The binder in this run covers a stretch of β-strands, and the loops beside them, on CcmA, a cell shape protein from Betaproteobacteria. It is a mixed surface, where hydrophobic side chains lie among polar and charged ones. Every structure and outcome below is a prediction, with no binding measurements behind it.

The target sequence, possibly one domain of the protein: MPAERLDAINSRIAEDAVFDGSLSTTEPDLGLRIDGTLHGPVYLGMGGTIHIGPKGVVLDTVIEADHILIEGQVRGTVLARQTLELTGTASLLGDVVYGTLLDVHAGAKLRGRIEYRPLVDEPEGA

The starting design, an antibody Fv: VH: QVQLVQSGAEVRKPGASVKVSCKASGDTPYFYVDSWVRQAPGQGLEWMGSILPVISKPAYAQKFQGRVTITADESTSTAYMELSSLRSEDTAIYYCARHALPDPESWSWGKGTLVTVSS VL: DIQMTQSPSTLSASIGDRVTITCRASEGIGDDLAWYQQKPGKAPKLLIYKASSLKSGAPSRFSGSGSGTDFTLTISSLQPDDFATYYCQQQGPLKHTFGGGTKLEIK

Residues are numbered sequentially along each chain, without an antibody numbering scheme, and binder residues are marked VH or VL. Each variant is compared with the working design, the best found up to that point.

What happens with VH Phe31Arg? This CDR-H1 phenylalanine rests against target Glu64, Leu79, Arg81 and Val97.

Prediction: The modelled interface deteriorates sharply, and the binder cannot be placed reliably. Arginine could in principle pair with Glu64, but it probably suits the leucine and valine poorly, and it brings positive charge near Arg81.

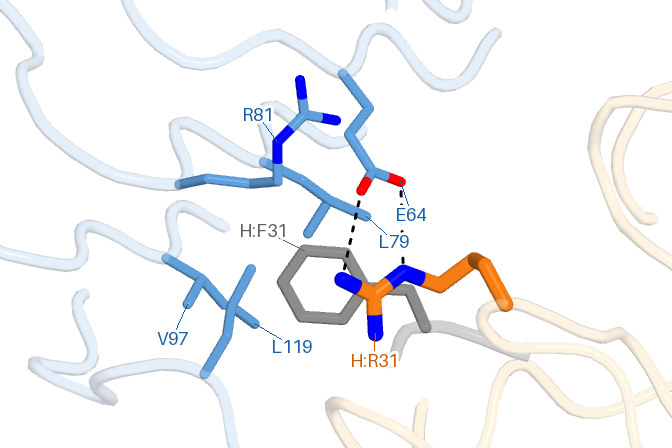
VH Phe31Arg near target Glu64, Leu79, Arg81 and Val97, with the old side chain gray, the new one orange and target residues blue. Throughout, dashed lines are the polar contacts of just the one model drawn; the text counts only contacts that most of the models share.

How does VH Ile55Gln fare? In CDR-H2, Ile55 lies against target Asp95 and hydrogen-bonds through its backbone to target Arg113.

Prediction: It ranks far lower, with no dependable binding geometry. Although those partners are charged, a flexible polar side chain may be a poor substitute for isoleucine's compact hydrocarbon.

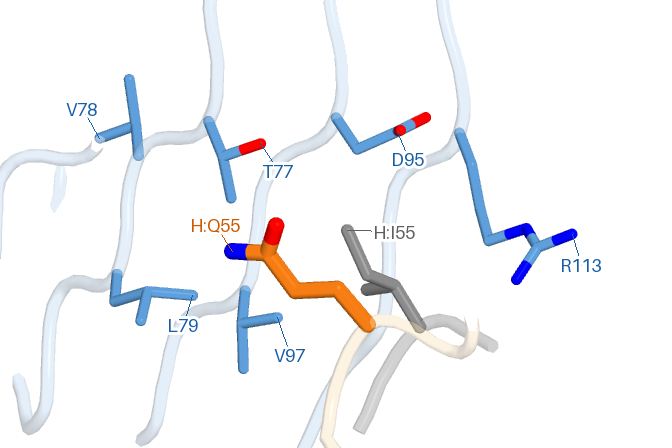
VH Ile55Gln, overlaid on the earlier pose, with target Thr77, Asp95, Val97 and Arg113.

What about VH Ile55Tyr, which puts a ring at the same spot beside target Asp95 and Arg113?

Prediction: The calculation strongly disfavors it and leaves the binder's position uncertain. The long, flat side chain may not fit where isoleucine does.

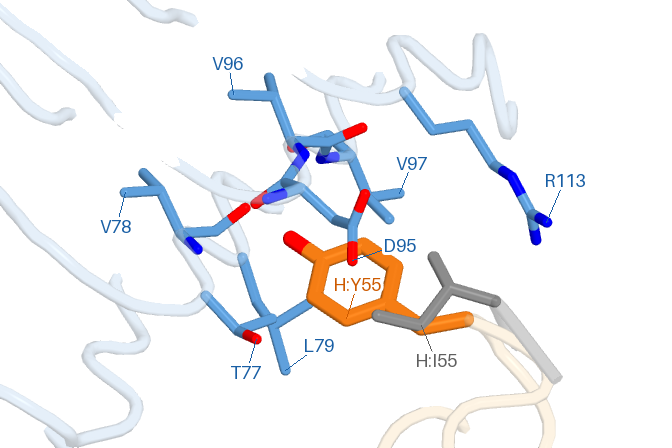
VH Ile55Tyr, overlaid on the earlier pose, with target Leu79, Asp95, Val97 and Arg113.

What does VL Gly30Leu do? This CDR-L1 glycine only grazes target Asp20 and Gly21.

Prediction: The mutation is predicted to be highly deleterious, and no convincing complex emerges. Leucine may crowd the target loop, or CDR-L1 may need a backbone shape that glycine adopts more easily.

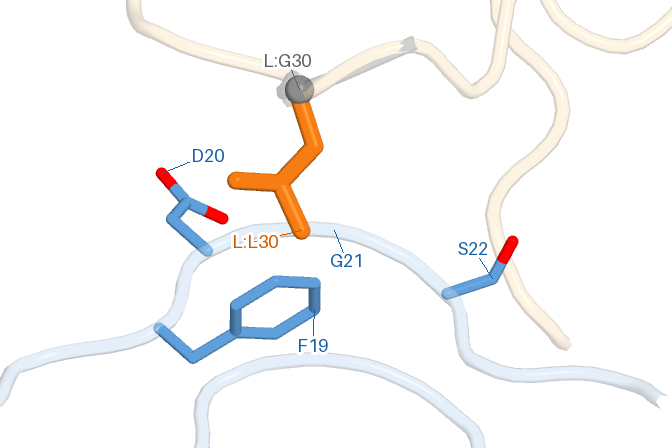
VL Gly30Leu, overlaid on the earlier pose, with target Asp20, Gly21 and Ser22.

Where does VH Leu52Gln rank? The CDR-H2 leucine makes only a glancing contact with target Thr77.

Prediction: Far lower, and without a trustworthy pose. So faint a contact does not explain the drop, though leucine may help support its own loop.

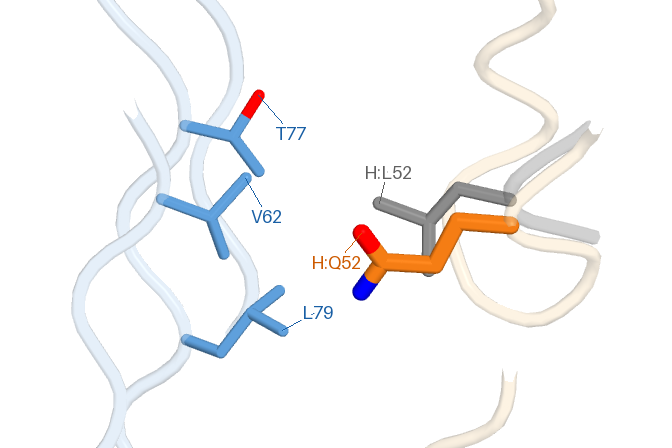
VH Leu52Gln, overlaid on the earlier pose, with target Val62, Thr77 and Leu79.

What follows from VH Val54Leu? Val54, also in CDR-H2, nestles against target Val97 and Arg117.

Prediction: The modelled interface deteriorates badly, to the point that the docking is unreliable. Both side chains are hydrophobic, so shape is the likely issue: leucine is longer and branches farther from the backbone.

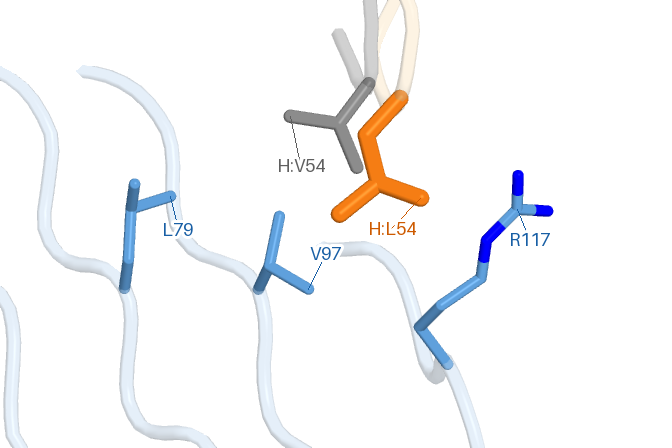
VH Val54Leu with target Leu79, Val97 and Arg117.

How does VL Gly30Val compare, replacing the glycine that brushes target Asp20 and Gly21?

Prediction: It is heavily disfavored by the calculation, which finds no secure placement. Valine is smaller than leucine yet also loses, suggesting that this position has little room for a side chain or depends on glycine's flexibility.

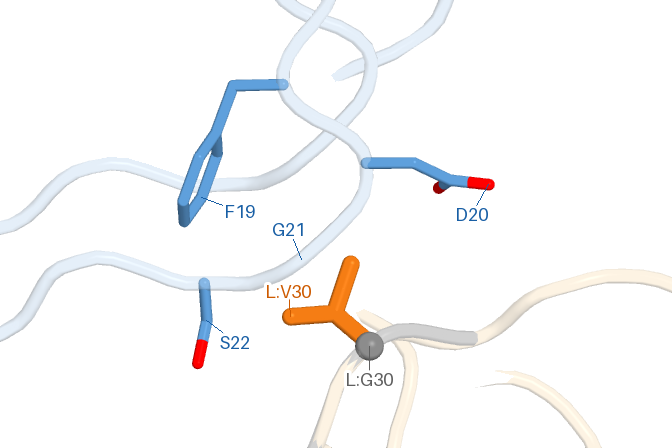
VL Gly30Val, overlaid on the earlier pose, with target Asp20, Gly21 and Ser22.

What is the effect of VH Ile55Thr, at the residue that meets target Asp95 and Arg113?

Prediction: This variant ranks lower, though by less than the glutamine and tyrosine variants, and its pose is also uncertain. Threonine keeps isoleucine's branching next to the backbone, which may soften the loss, but offers less hydrophobic surface.

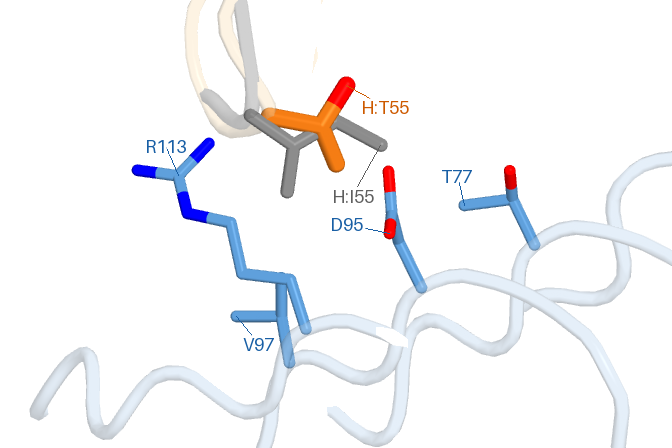
VH Ile55Thr with target Thr77, Asp95, Val97 and Arg113.

And VL Gly28Tyr? This CDR-L1 glycine sits at the rim, scarcely reaching target Asp20.

Prediction: The mutation is predicted to be deleterious, with no well-defined complex. The contacts offer little explanation, but a bulky ring could disturb the loop.

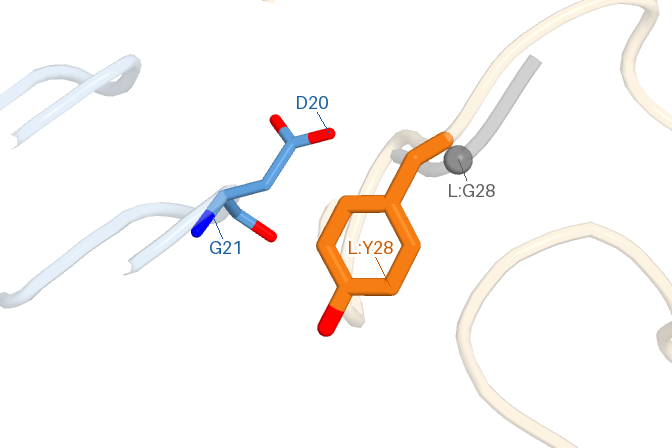
VL Gly28Tyr, overlaid on the earlier pose, with target Asp20 and Gly21.

What comes of VH Phe31Gly, which removes the ring lying on target Glu64, Leu79, Arg81 and Val97?

Prediction: The variant ranks lower and cannot be positioned with confidence. Glycine presumably leaves the patch uncovered, although that costs less than introducing arginine. The starting sequence remains the working design.

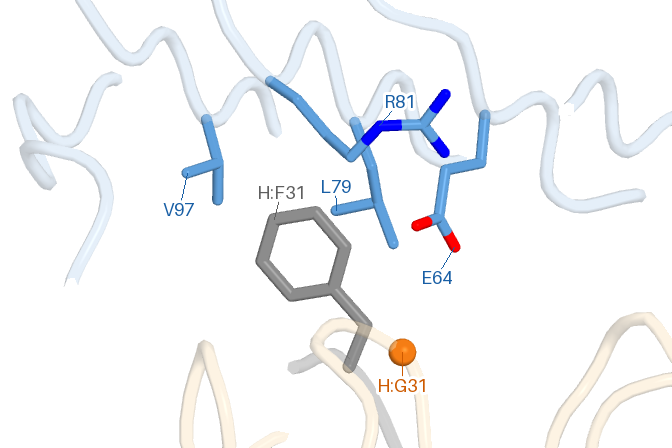
VH Phe31Gly with target Glu64, Leu79, Arg81 and Val97.

How does VL Asp32Met fare? The CDR-L1 aspartate forms a hydrogen bond with target Ser22.

Prediction: The modelled interface improves, and the mutation enters the working design. Met32 leans on target Pro41, while neighboring VL Asp31 gains a hydrogen bond to the backbone of Ser22. The loop thus seems to add a hydrophobic contact while keeping a polar link to the serine.

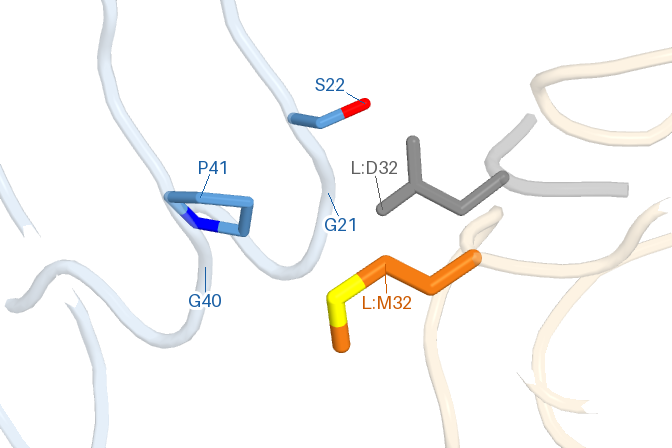
VL Asp32Met with target Gly21, Ser22, Gly40 and Pro41.

What does VH Pro102Val do? This CDR-H3 proline contacts target Pro41, Val42 and Tyr43, and its backbone hydrogen-bonds to target Ser24.

Prediction: It is favored by the calculation and carried forward. Valine keeps Pro41 and Tyr43 but drops the other two contacts, and VH Leu101 now reaches target Leu79. Releasing proline's backbone constraint may let the loop settle better while staying hydrophobic.

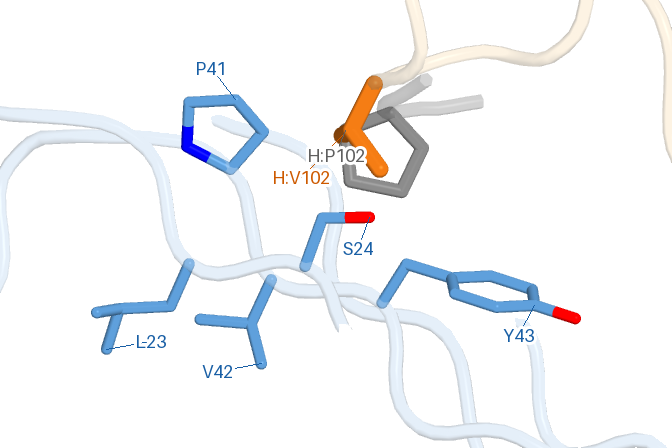
VH Pro102Val with target Ser24, Pro41, Val42 and Tyr43.

What happens with VH Tyr30Val? In the working design, this CDR-H1 tyrosine lies against target Arg81 and Leu119, with a backbone hydrogen bond to target Arg117.

Prediction: The variant ranks lower, so tyrosine stays. Valine still touches Arg81 and Leu119, but the Arg117 bond disappears, as does a salt bridge between VH Lys57 and target Asp95. New contacts with target Ser22 and Ser24 do not compensate, perhaps because the smaller side chain covers this edge less well.

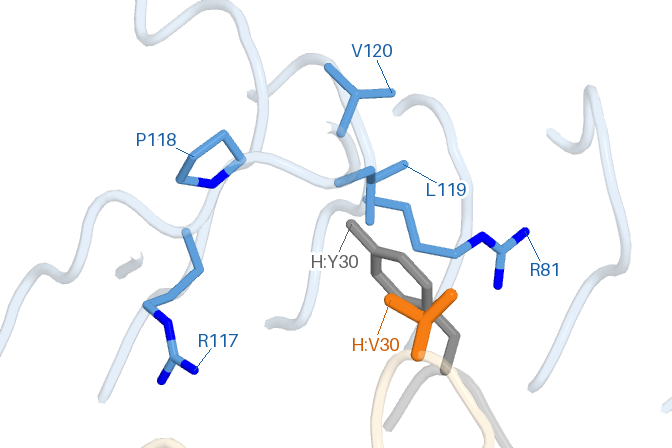
VH Tyr30Val with target Arg81, Arg117 and Leu119.

Where does VH Val54Pro land? The valine is still seated against target Val97 and Arg117.

Prediction: It is predicted to be strongly deleterious. Proline retains Arg117 but loses Val97, and it may also distort CDR-H2. Together with the leucine result, this suggests a site closely matched to valine's shape.

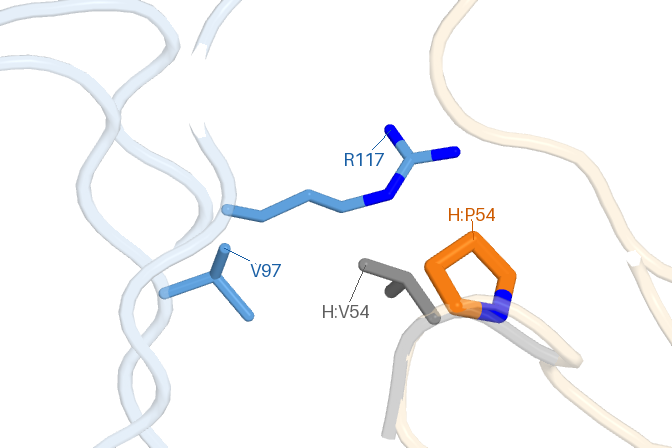
VH Val54Pro with target Val97 and Arg117.

What about VH Pro29Lys? This CDR-H1 proline has no consistent contact with the target.

Prediction: The modelled interface improves greatly, and Lys29 joins the working design. It lies against target Met46, VH Tyr30 gains target Gly45 and Met46, and the backbone of VH Phe31 hydrogen-bonds to target Glu64. In exchange, Tyr30 leaves target Leu119, VH Leu101 leaves target Val62, and the salt bridge from VH Lys57 to target Asp95 is lost. No salt bridge appears for the new lysine, so the benefit may come from its long hydrocarbon stem and from freeing the loop of proline.

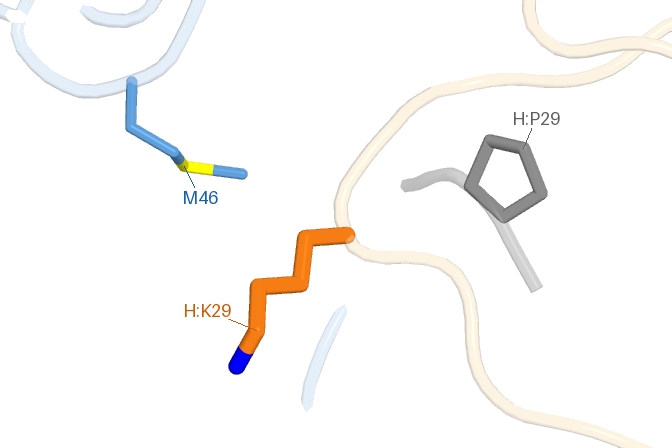
VH Pro29Lys with target Met46, the old binder overlaid on the new pose.

What is the effect of VH Phe31Tyr? The ring now contacts target Glu64, Leu79, Arg81, Val97 and Leu119, alongside the backbone bond to Glu64.

Prediction: The calculation disfavors it by a wide margin. Tyrosine loses Leu119 and the backbone bond, and VH Lys29 and Tyr30 let go of target Met46. VH Lys57 regains target Asp95 and VH Leu101 regains target Val62 and Leu79, but this is not enough. The added hydroxyl probably fits poorly and shifts CDR-H1 out of its favored position.

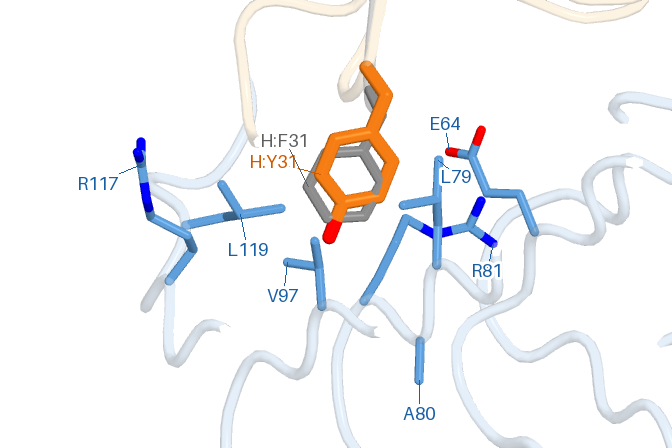
VH Phe31Tyr with target Glu64, Leu79, Arg81, Val97 and Leu119.

How does VH Leu101Asp compare? This CDR-H3 leucine rests on target Tyr43.

Prediction: The variant ranks far lower and is set aside. Aspartate makes no lasting contact with the target. It likely gives up hydrophobic packing on the tyrosine while placing a negative charge near target Glu64.

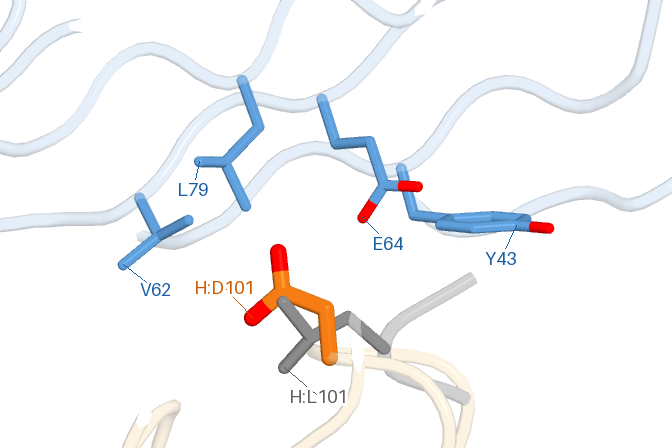
VH Leu101Asp with target Tyr43, Val62, Glu64 and Leu79.

The best design overall carries VL Asp32Met with VH Pro29Lys/Pro102Val. It ranks far higher than the start, and its interface is predicted with confidence.

The final sequence: VH: QVQLVQSGAEVRKPGASVKVSCKASGDTKYFYVDSWVRQAPGQGLEWMGSILPVISKPAYAQKFQGRVTITADESTSTAYMELSSLRSEDTAIYYCARHALVDPESWSWGKGTLVTVSS VL: DIQMTQSPSTLSASIGDRVTITCRASEGIGDMLAWYQQKPGKAPKLLIYKASSLKSGAPSRFSGSGSGTDFTLTISSLQPDDFATYYCQQQGPLKHTFGGGTKLEIK

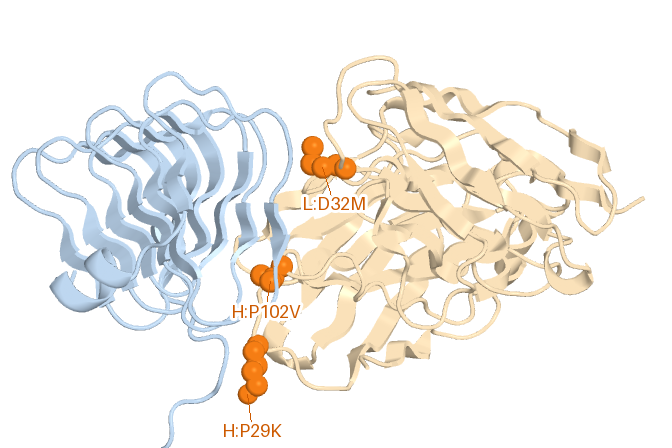
The final complex, with the target pale blue, the binder pale orange and the side chains that differ from the start as orange spheres.

On this target, the predictions favor closely fitted, mostly hydrophobic side chains at the center of the interface. Phenylalanine is preferred at VH 31, covering target Leu79, Val97 and their neighbors. In CDR-H2, the calculation favors VH Val54 against target Val97 and Arg117, VH Ile55 against target Asp95, and leucine over glutamine at VH 52. In CDR-H3, VH Leu101 and Val102 share target Tyr43.

At the edges, the predictions favor VH Lys29 and the aromatic VH Tyr30 by target Met46, and VL Met32 on target Pro41. Polar links complete the modelled interface: VL Asp31 to target Ser22, VL Lys50 to the backbone of target Ser24, and framework VH Glu74 to target Arg117. Those three positions were never varied, so their importance is untested.

The predictions argue against charged or polar replacements at the central hydrophobic positions, against even small changes of shape at VH 31 and 54, and against bulk in place of the glycines at VL 28 and 30. Proline is disfavored at VH 54, and replacing it is predicted to be beneficial at VH 29 and 102, possibly because those loops can then adjust to the surface.